# Designing a minibinder against bacterial ribosomal protein uL10

The target is the large ribosomal subunit protein uL10 from Bacteria, which helps anchor the ribosome's flexible stalk. The sequence used here may be one domain of it.

Target sequence: MALSKNQKKEVLEKVAGVADTAKSVVFVNFHGLTVANSTELRRQLRSSGVQYTVAKKTLTKKAFSEKGFEGTMPELLGELAIASSEDLIAPAREVRNFEKKFEGKLSILGGVFDGKFMSKAEMTEIAMIPSEHTLRGMFVNLINSPIQRFVIALDQISKTKNS

The binder is a minibinder of 78 residues, and this sequence is the first baseline.

Starting binder sequence: GRVLIVARDENGKYYVFDLEPSEENPNIYELWWLQEDGLAMLPEPRDEEKAVETAKEEIREAGYTVLSEEEAEKILNQ

This is the structural model for those sequences.
Amino acid sequence: MALSKNQKKEVLEKVAGVADTAKSVVFVNFHGLTVANSTELRRQLRSSGVQYTVAKKTLTKKAFSEKGFEGTMPELLGELAIASSEDLIAPAREVRNFEKKFEGKLSILGGVFDGKFMSKAEMTEIAMIPSEHTLRGMFVNLINSPIQRFVIALDQISKTKNS
Amino acid sequence: GRVLIVARDENGKYYVFDLEPSEENPNIYELWWLQEDGLAMLPEPRDEEKAVETAKEEIREAGYTVLSEEEAEKILNQ
């Protein structure tokens, strides 16, 4: 029994669905990540509601460039995976925790946050966003930051549901 | 080339790992195990024999028992 091309193709095509529906996407370089560490990562992301899938760089570039996101797509280096969720912060937070745990064998390349491409630095800042309660206290200091975009995104979602 | 490595977990369930060179990065081998939506990359450039050896060690360190080539062929031909 050989692994079929269809099974690999199925995994790699998930990126198209992510580009269509995800509110938050983290592009992840997992170069050097062991089998054991990958298993732990996937389990934790799954339990947190974060979808994690391996993606081809060429297909990812095509799928995300066709979506009309604002900004510039980050450079996709190494071996690519995509972490995504309907939760705007969970992908960044969970991946950042493992980036620290695995001592650089897993790294954030950037991502998409509510329709705009984010650099590595911007996505790392999103990963540090505290609870919703703490975020309200920080609102007055959110000038030209990814946190400000998160607050705007939450407000836009509320207006969409009411219209 | 493509190399298949068969392993079993402690409950006797078999897993098939598919080792092949990366088309996107010629210095890397890809190790796929689709039963878990898994992929690992072997980060240093190696010839195929070194890539197979490294992959088997990674699989063993993850808690699997790697089958011999003869045992693997029996499983793959079932």
């Amino acid at each position: 029994m050989a692994l079929s091309k269809n099974q690999k193709k199925e995994v790699l095509e998930k990126v198209a669905g992510v580009a269509d529906t995800a509110k938050s996407v983290v592009f992840v370089n997992f170069h050097g990540l062991t089998v054991a560490n990958s298993t732990e990562l996937r389990r934790q992301l799954r339990s947190s509601g974060v979808q994690y899938t391996v993606a081809k760089k060429t297909l990812t570039k095509k799928a995300f460039s066709e979506k009309g996101f604002e900004g510039t797509m980050p450079e996709l280096l190494g071996e690519l995976a995509i972490a995504s969720s309907e939760d705007l912060i969970a992908p960044a937070r969970e991946v950042r925790n493992f980036e620290k745990k695995f001592e650089g064998k897993l790294s954030i390349l950037g991502g998409v946050f509510d329709g705009k491409f984010m650099s590595k630095a911007e996505m790392t800042e999103i990963a540090m966003i505290p609870s919703e309660h703490t975020l309200r206290g920080m609102f007055v200091n959110l000038i030209n930051s990814p946190i400000q975009r998160f607050v705007i995104a939450l407000d836009q979602i509320s207006k969409t549901k009411n219209s | 080339g493509r190399v298949l490595i068969v392993a079993r977990d402690e409950n006797g369930k078999y897993y098939v790992f598919d080792l092949e060179p990366s088309e996107e990065n010629p210095n890397i081998y890809e190790l796929w195990w689709l039963q878990e939506d898994g992929l690992a990359m072997l980060p240093e450039p190696r010839d195929e024999e070194k890539a197979v050896e490294t992959a088997k060690e990674e699989i063993r360190e993850a808690g699997y028992t790697v089958l011999s080539e003869e045992e693997a062929e029996k499983i793959l031909n079932q």

The site on the target combines two kinds of surface. One is greasy, with L3, L12, F30, V35 and V54. The other is strongly positive, with K8, R42, R43, R46 and K56. A binder here has to satisfy both. Every structure and every verdict on binding below comes from computation; nothing was tested in the laboratory.

Each mutant carries one change to the current baseline, and a mutant replaces the baseline only where the text says so.

## 1. A62W

What happens when A62, a small residue on the binder's helix 1, becomes the much larger tryptophan?

Prediction: binding is weaker, and the baseline stays. In the baseline, A62 sits against V35 and A36 of the target. The model cannot place the mutant reliably, so W62's contacts are unknown. A likely reason is size: tryptophan may be too bulky for a spot that alanine fills.

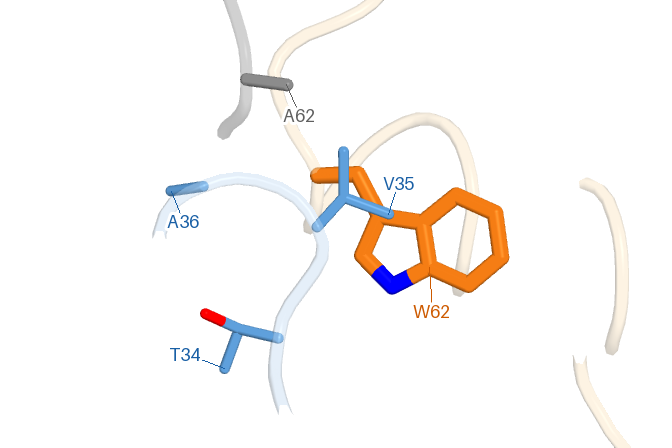
Close-up of A62W, with the old side chain in gray, the new one in orange and target residues T34, V35 and A36 in blue. Each close-up shows one of several predicted models, with close polar atoms joined by dashes; a bond that most other predictions lack is treated as absent in the text.

## 2. R2F

R2 lies in a loop near the binder's start. Can an aromatic ring, F2, replace its long, charged side chain?

Prediction: the change impairs binding, and the baseline is kept. The R2 side chain hydrogen-bonds to the backbone of the target's L3, although its positive charge also lies near K8, which is positive too. No dependable placement emerges for F2. Phenylalanine's side chain cannot form hydrogen bonds of this kind, which may outweigh any relief from the like charges.

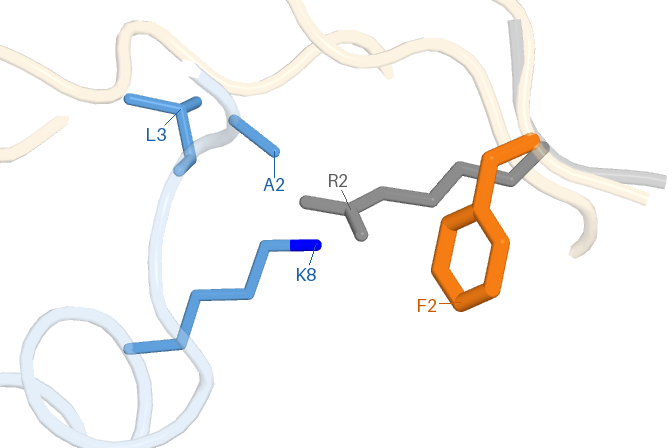
Close-up of R2F, with the mutant laid onto the earlier design's pose and target residues A2, L3 and K8 drawn.

## 3. E24V

E24 is an acidic loop residue on the binder. Does the site accept a neutral, greasy valine instead?

Prediction: the mutant binds less well than the baseline, which remains in place. E24 makes only slight contact with the target's K56 and K57, and the model gives no trustworthy position for V24. The result fits the loss of a negative charge beside two lysines, though such light contact makes this a tentative reading.

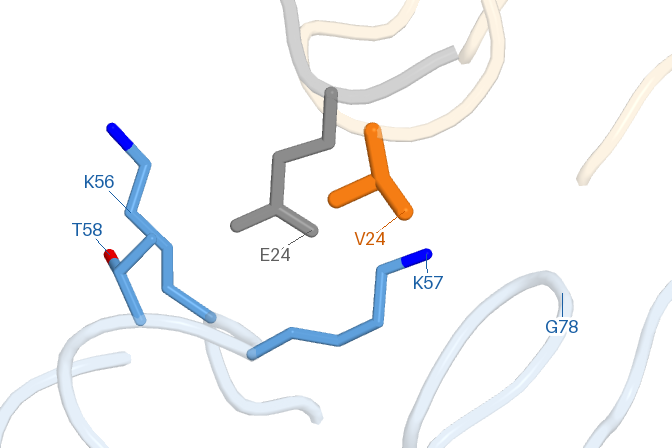
Close-up of E24V, with the mutant laid onto the earlier design's pose and target residues K56, K57, T58 and G78 drawn.

## 4. D18G

D18 sits on strand 2 of the binder. What if its side chain is removed altogether, leaving glycine?

Prediction: this destabilizes the complex, so the baseline does not move. D18 rests against L3 and K8 of the target and forms a salt bridge with K8. Where G18 would settle is uncertain, but glycine has no side chain with which to pair with a lysine, and that probably contributes.

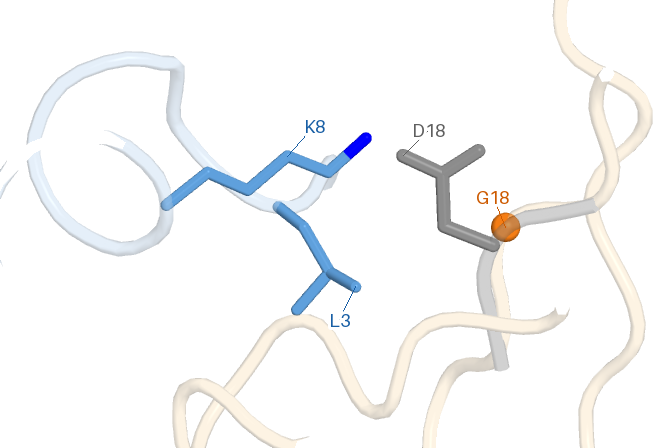
Close-up of D18G, with the mutant laid onto the earlier design's pose and target residues L3 and K8 drawn.

## 5. D18E

At the same position, is a longer acid, E18, as good as aspartate?

Prediction: binding is weaker here too, and D18 stays in the baseline. Glutamate keeps the negative charge that D18 offers to K8, yet the model finds no reliable pose for the mutant. Charge alone therefore does not seem to be enough; the extra length may not suit this spot beside L3 and K8.

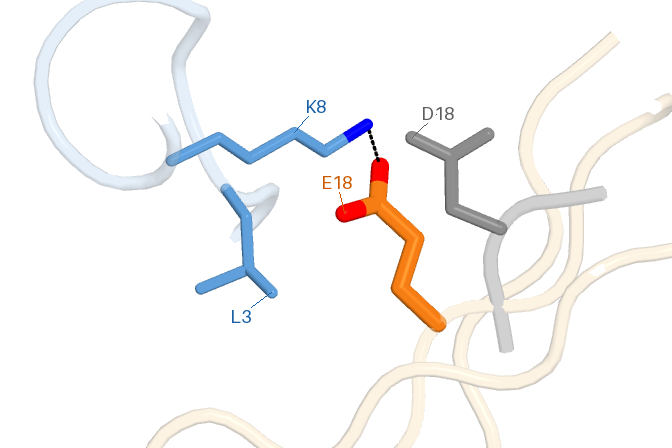
Close-up of D18E, with target residues L3 and K8 drawn.

## 6. E36I

E36 belongs to the loop between strands 3 and 4 of the binder. Could isoleucine serve there?

Prediction: the change is expected to impair binding, leaving the baseline as it was. E36 only grazes the target's R42, and I36 has no dependable placement. Isoleucine gives up a negative charge near an arginine, a plausible but unproven cause given how little contact there was to lose.

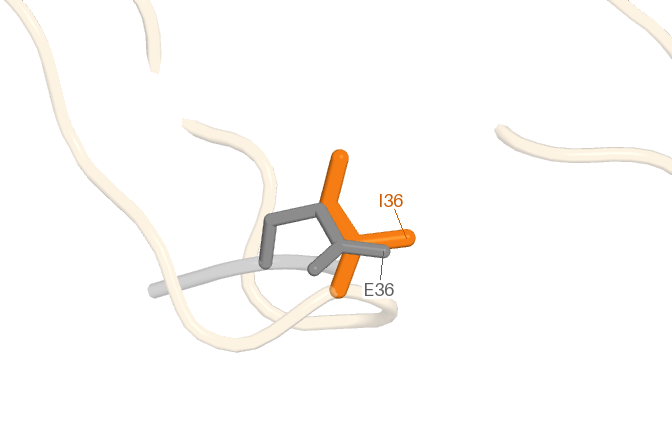
Close-up of E36I; no target residue is close enough to be drawn.

## 7. G38D

G38 is in the same loop, also near the target's R42. Would a new negative charge, D38, help?

Prediction: it does not; the complex is destabilized and G38 is retained. The glycine touches R42 lightly, and the model is unsure where the mutant sits. Opposite charges should attract, so something else must cost more. One possibility is that this tight loop has little room for any side chain.

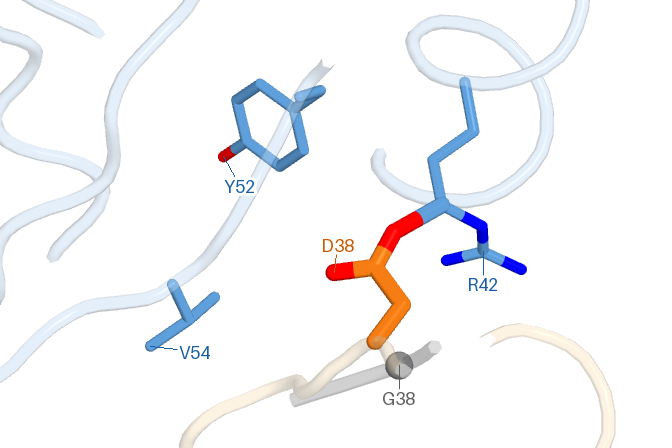
Close-up of G38D, with target residues R42, Y52 and V54 drawn.

## 8. I28V

I28 is on strand 3 of the binder. Does trimming it to the slightly smaller valine matter?

Prediction: binding is about the same, and the baseline is not replaced. I28 makes marginal contact with the target's E79, and V28 has no steady contact at all. V16 of the binder also loses its packing against L3. The swap exchanges one greasy side chain for a similar one at the edge of the interface, which fits so small an effect.

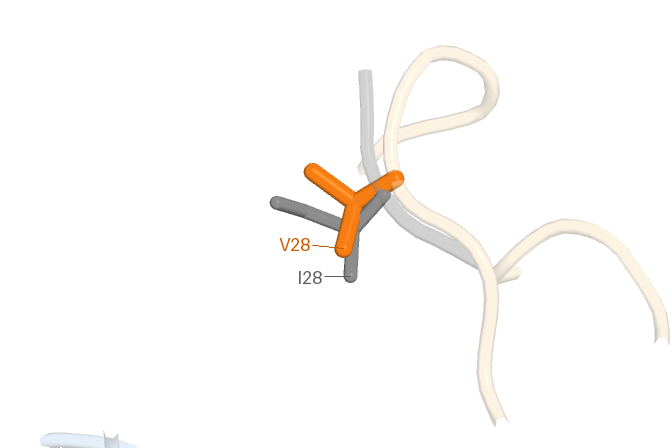
Close-up of I28V, with the old binder laid onto the new pose; no target residue is close enough to be drawn.

## 9. E44Y

E44 is an acidic residue on the binder's strand 4. What does a large aromatic side chain, Y44, do in its place?

Prediction: binding is far stronger, and this mutant becomes the new baseline. E44 has no steady contact with the target, and Y44 only brushes V35. The larger difference is a shift of the whole binder. D37 now packs against R42 and forms a salt bridge with it, while V16 and D18 lose packing on L3, and L34 loses Q7. The new charge pairing may help, but the contacts do not show how Y44 causes the shift.

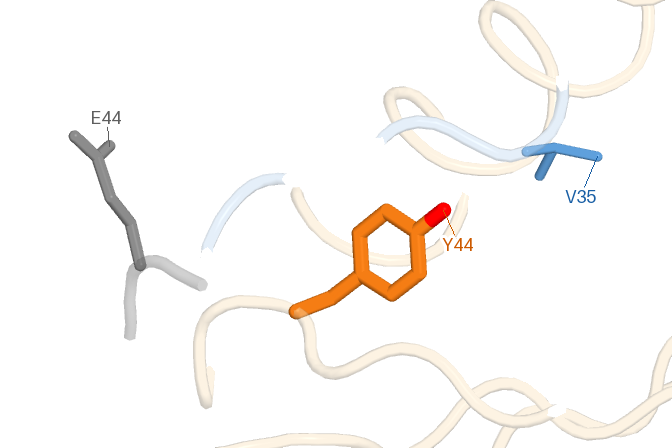
Close-up of E44Y, with the old binder laid onto the new pose and target residue V35 drawn.

## 10. D37Y

With Y44 in the baseline, D37 faces the target's arginines from its loop. Can a tyrosine take over?

Prediction: the complex is strongly destabilized, and the E44Y baseline stands. D37 packs on R42 and R46 and has a salt bridge with R42. Y37 packs on V11 instead, in a shifted pose. E36 picks up a salt bridge with R46, but this does not rescue the mutant. Losing the negative charge at position 37 is the likeliest reason.

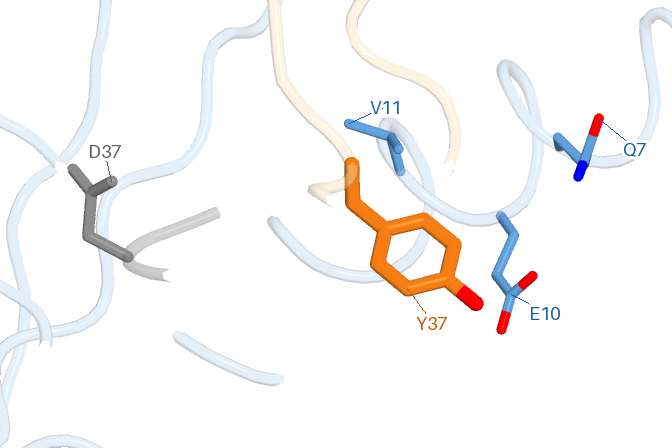
Close-up of D37Y, with the old binder laid onto the new pose and target residues Q7, E10 and V11 drawn.

## 11. Q35D

Q35 is a polar, uncharged residue in that same loop. What if it becomes acidic?

Prediction: the change improves binding, and the baseline now carries E44Y/Q35D. Q35 makes slight contact with T39 and R42 of the target, whereas D35 forms a salt bridge with R42. D37 turns from R42 to a salt bridge with R43, while its backbone hydrogen-bonds to R42. Two acids sharing a cluster of arginines probably suits the charge here.

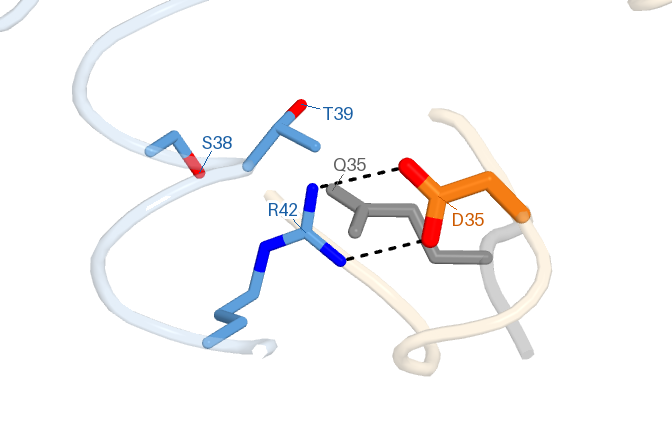
Close-up of Q35D, with target residues S38, T39 and R42 drawn.

## 12. V16Y

V16, on strand 2, now lies against the first residues of the target. Is a bigger, aromatic Y16 better?

Prediction: there is no real difference, so V16 remains. Both side chains pack on M1 and A2. Since the contacts are the same, the added size seems to bring no further benefit.

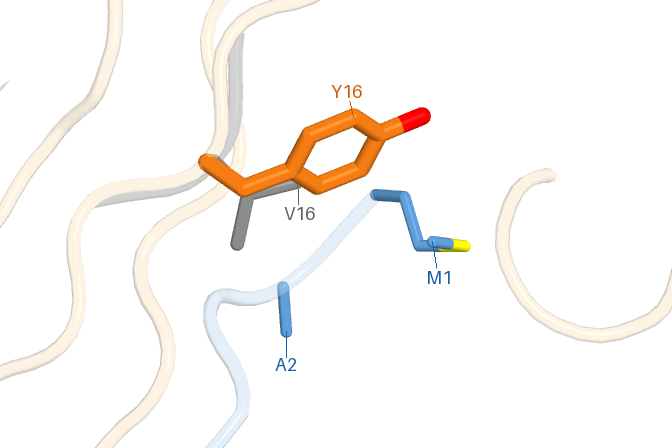
Close-up of V16Y, with target residues M1 and A2 drawn.

## 13. P43M

P43 sits on strand 4 of the binder. Does the flexible M43 do better than rigid proline?

Prediction: binding is essentially unchanged, and the baseline keeps P43. Proline packs on F30 and E79, methionine on E79 alone. Elsewhere E24 gains a salt bridge with K56 and W32 gains packing on V11 and V54, while N25 loses its hydrogen bond to E79 and L42 its packing on S38. These gains and losses may roughly cancel.

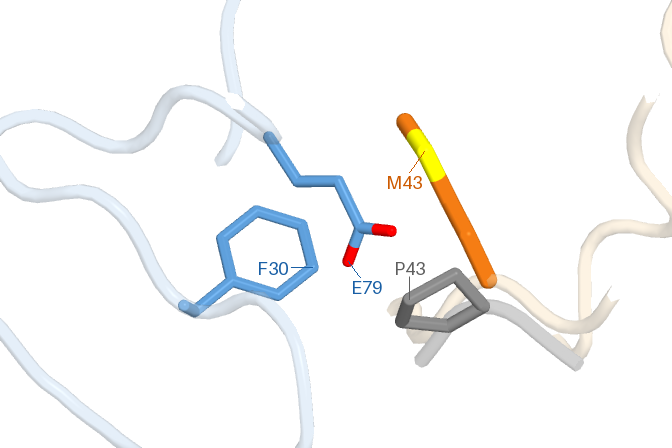
Close-up of P43M, with target residues F30 and E79 drawn.

## 14. E20M

E20, on strand 2, forms a salt bridge with the target's K8. Is that charge needed?

Prediction: apparently not, as the mutant binds about as well as the baseline, which is retained. M20 barely reaches K8 and the salt bridge is gone. Perhaps D18, which also pairs with K8, makes E20's charge partly redundant.

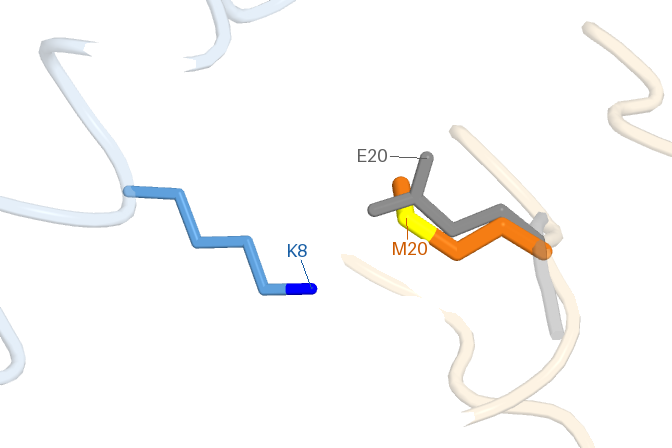
Close-up of E20M, with target residue K8 drawn.

## 15. A40E

A40 is a small residue on strand 4, packed on the target's R42. Would an acid there add to the grip on the arginine?

Prediction: binding is far weaker, and A40 stays. This is despite what E40 gains: a salt bridge with R42, and packing and a hydrogen bond with S38. W33 loses its packing on S38. The contacts do not account for so large a drop, though a bulkier, charged side chain may carry a cost they do not reveal.

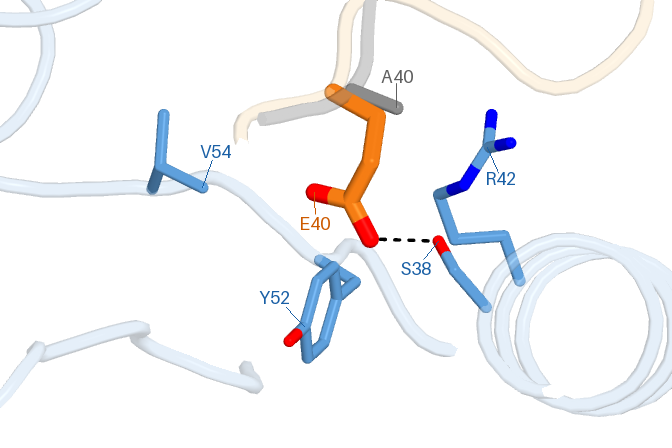
Close-up of A40E, with target residues S38, R42, Y52 and V54 drawn.

## The best design

The best design carries E44Y/Q35D, and its predicted binding is far stronger than that of the starting binder.

Best binder sequence: GRVLIVARDENGKYYVFDLEPSEENPNIYELWWLDEDGLAMLPYPRDEEKAVETAKEEIREAGYTVLSEEEAEKILNQ

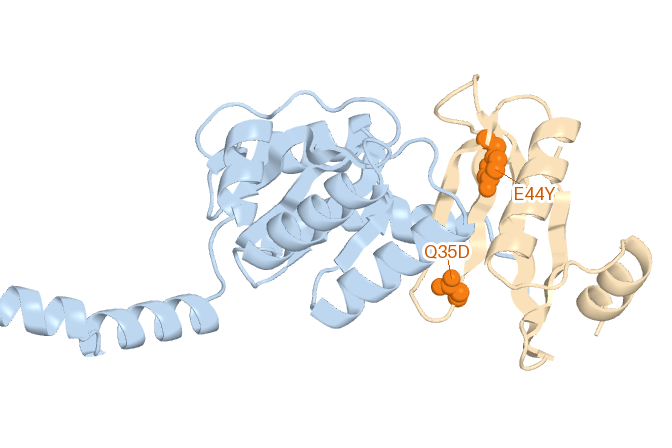
The whole complex, with the target in pale blue, the binder in pale orange and the side chains that differ from the start as orange spheres.

## What this target wants from a binder

The predictions favor acids in the binder's loop at 35 and 37, facing R42, R43 and R46. D35 improves on glutamine, and replacing D37 with tyrosine is very costly. More acid is not always better, however: G38D and A40E both fail beside R42, so glycine at 38 and alanine at 40 are the safer choices.

Near K8, aspartate at 18 is favored over both glycine and glutamate, while the charge at 20 looks dispensable. R2 is better kept than exchanged for phenylalanine, and E24 and E36 better kept than made greasy, though the reasons there are less certain.

For the greasy surface, W32, W33, L39, M41 and L42 supply the packing in the best design; none of them was varied, so their importance is inferred from contacts alone. A62 should stay small, at least as against tryptophan. Positions 16, 28 and 43 tolerate the changes tried. Tyrosine at 44 is strongly favored over glutamate, for reasons its own slight contact does not explain.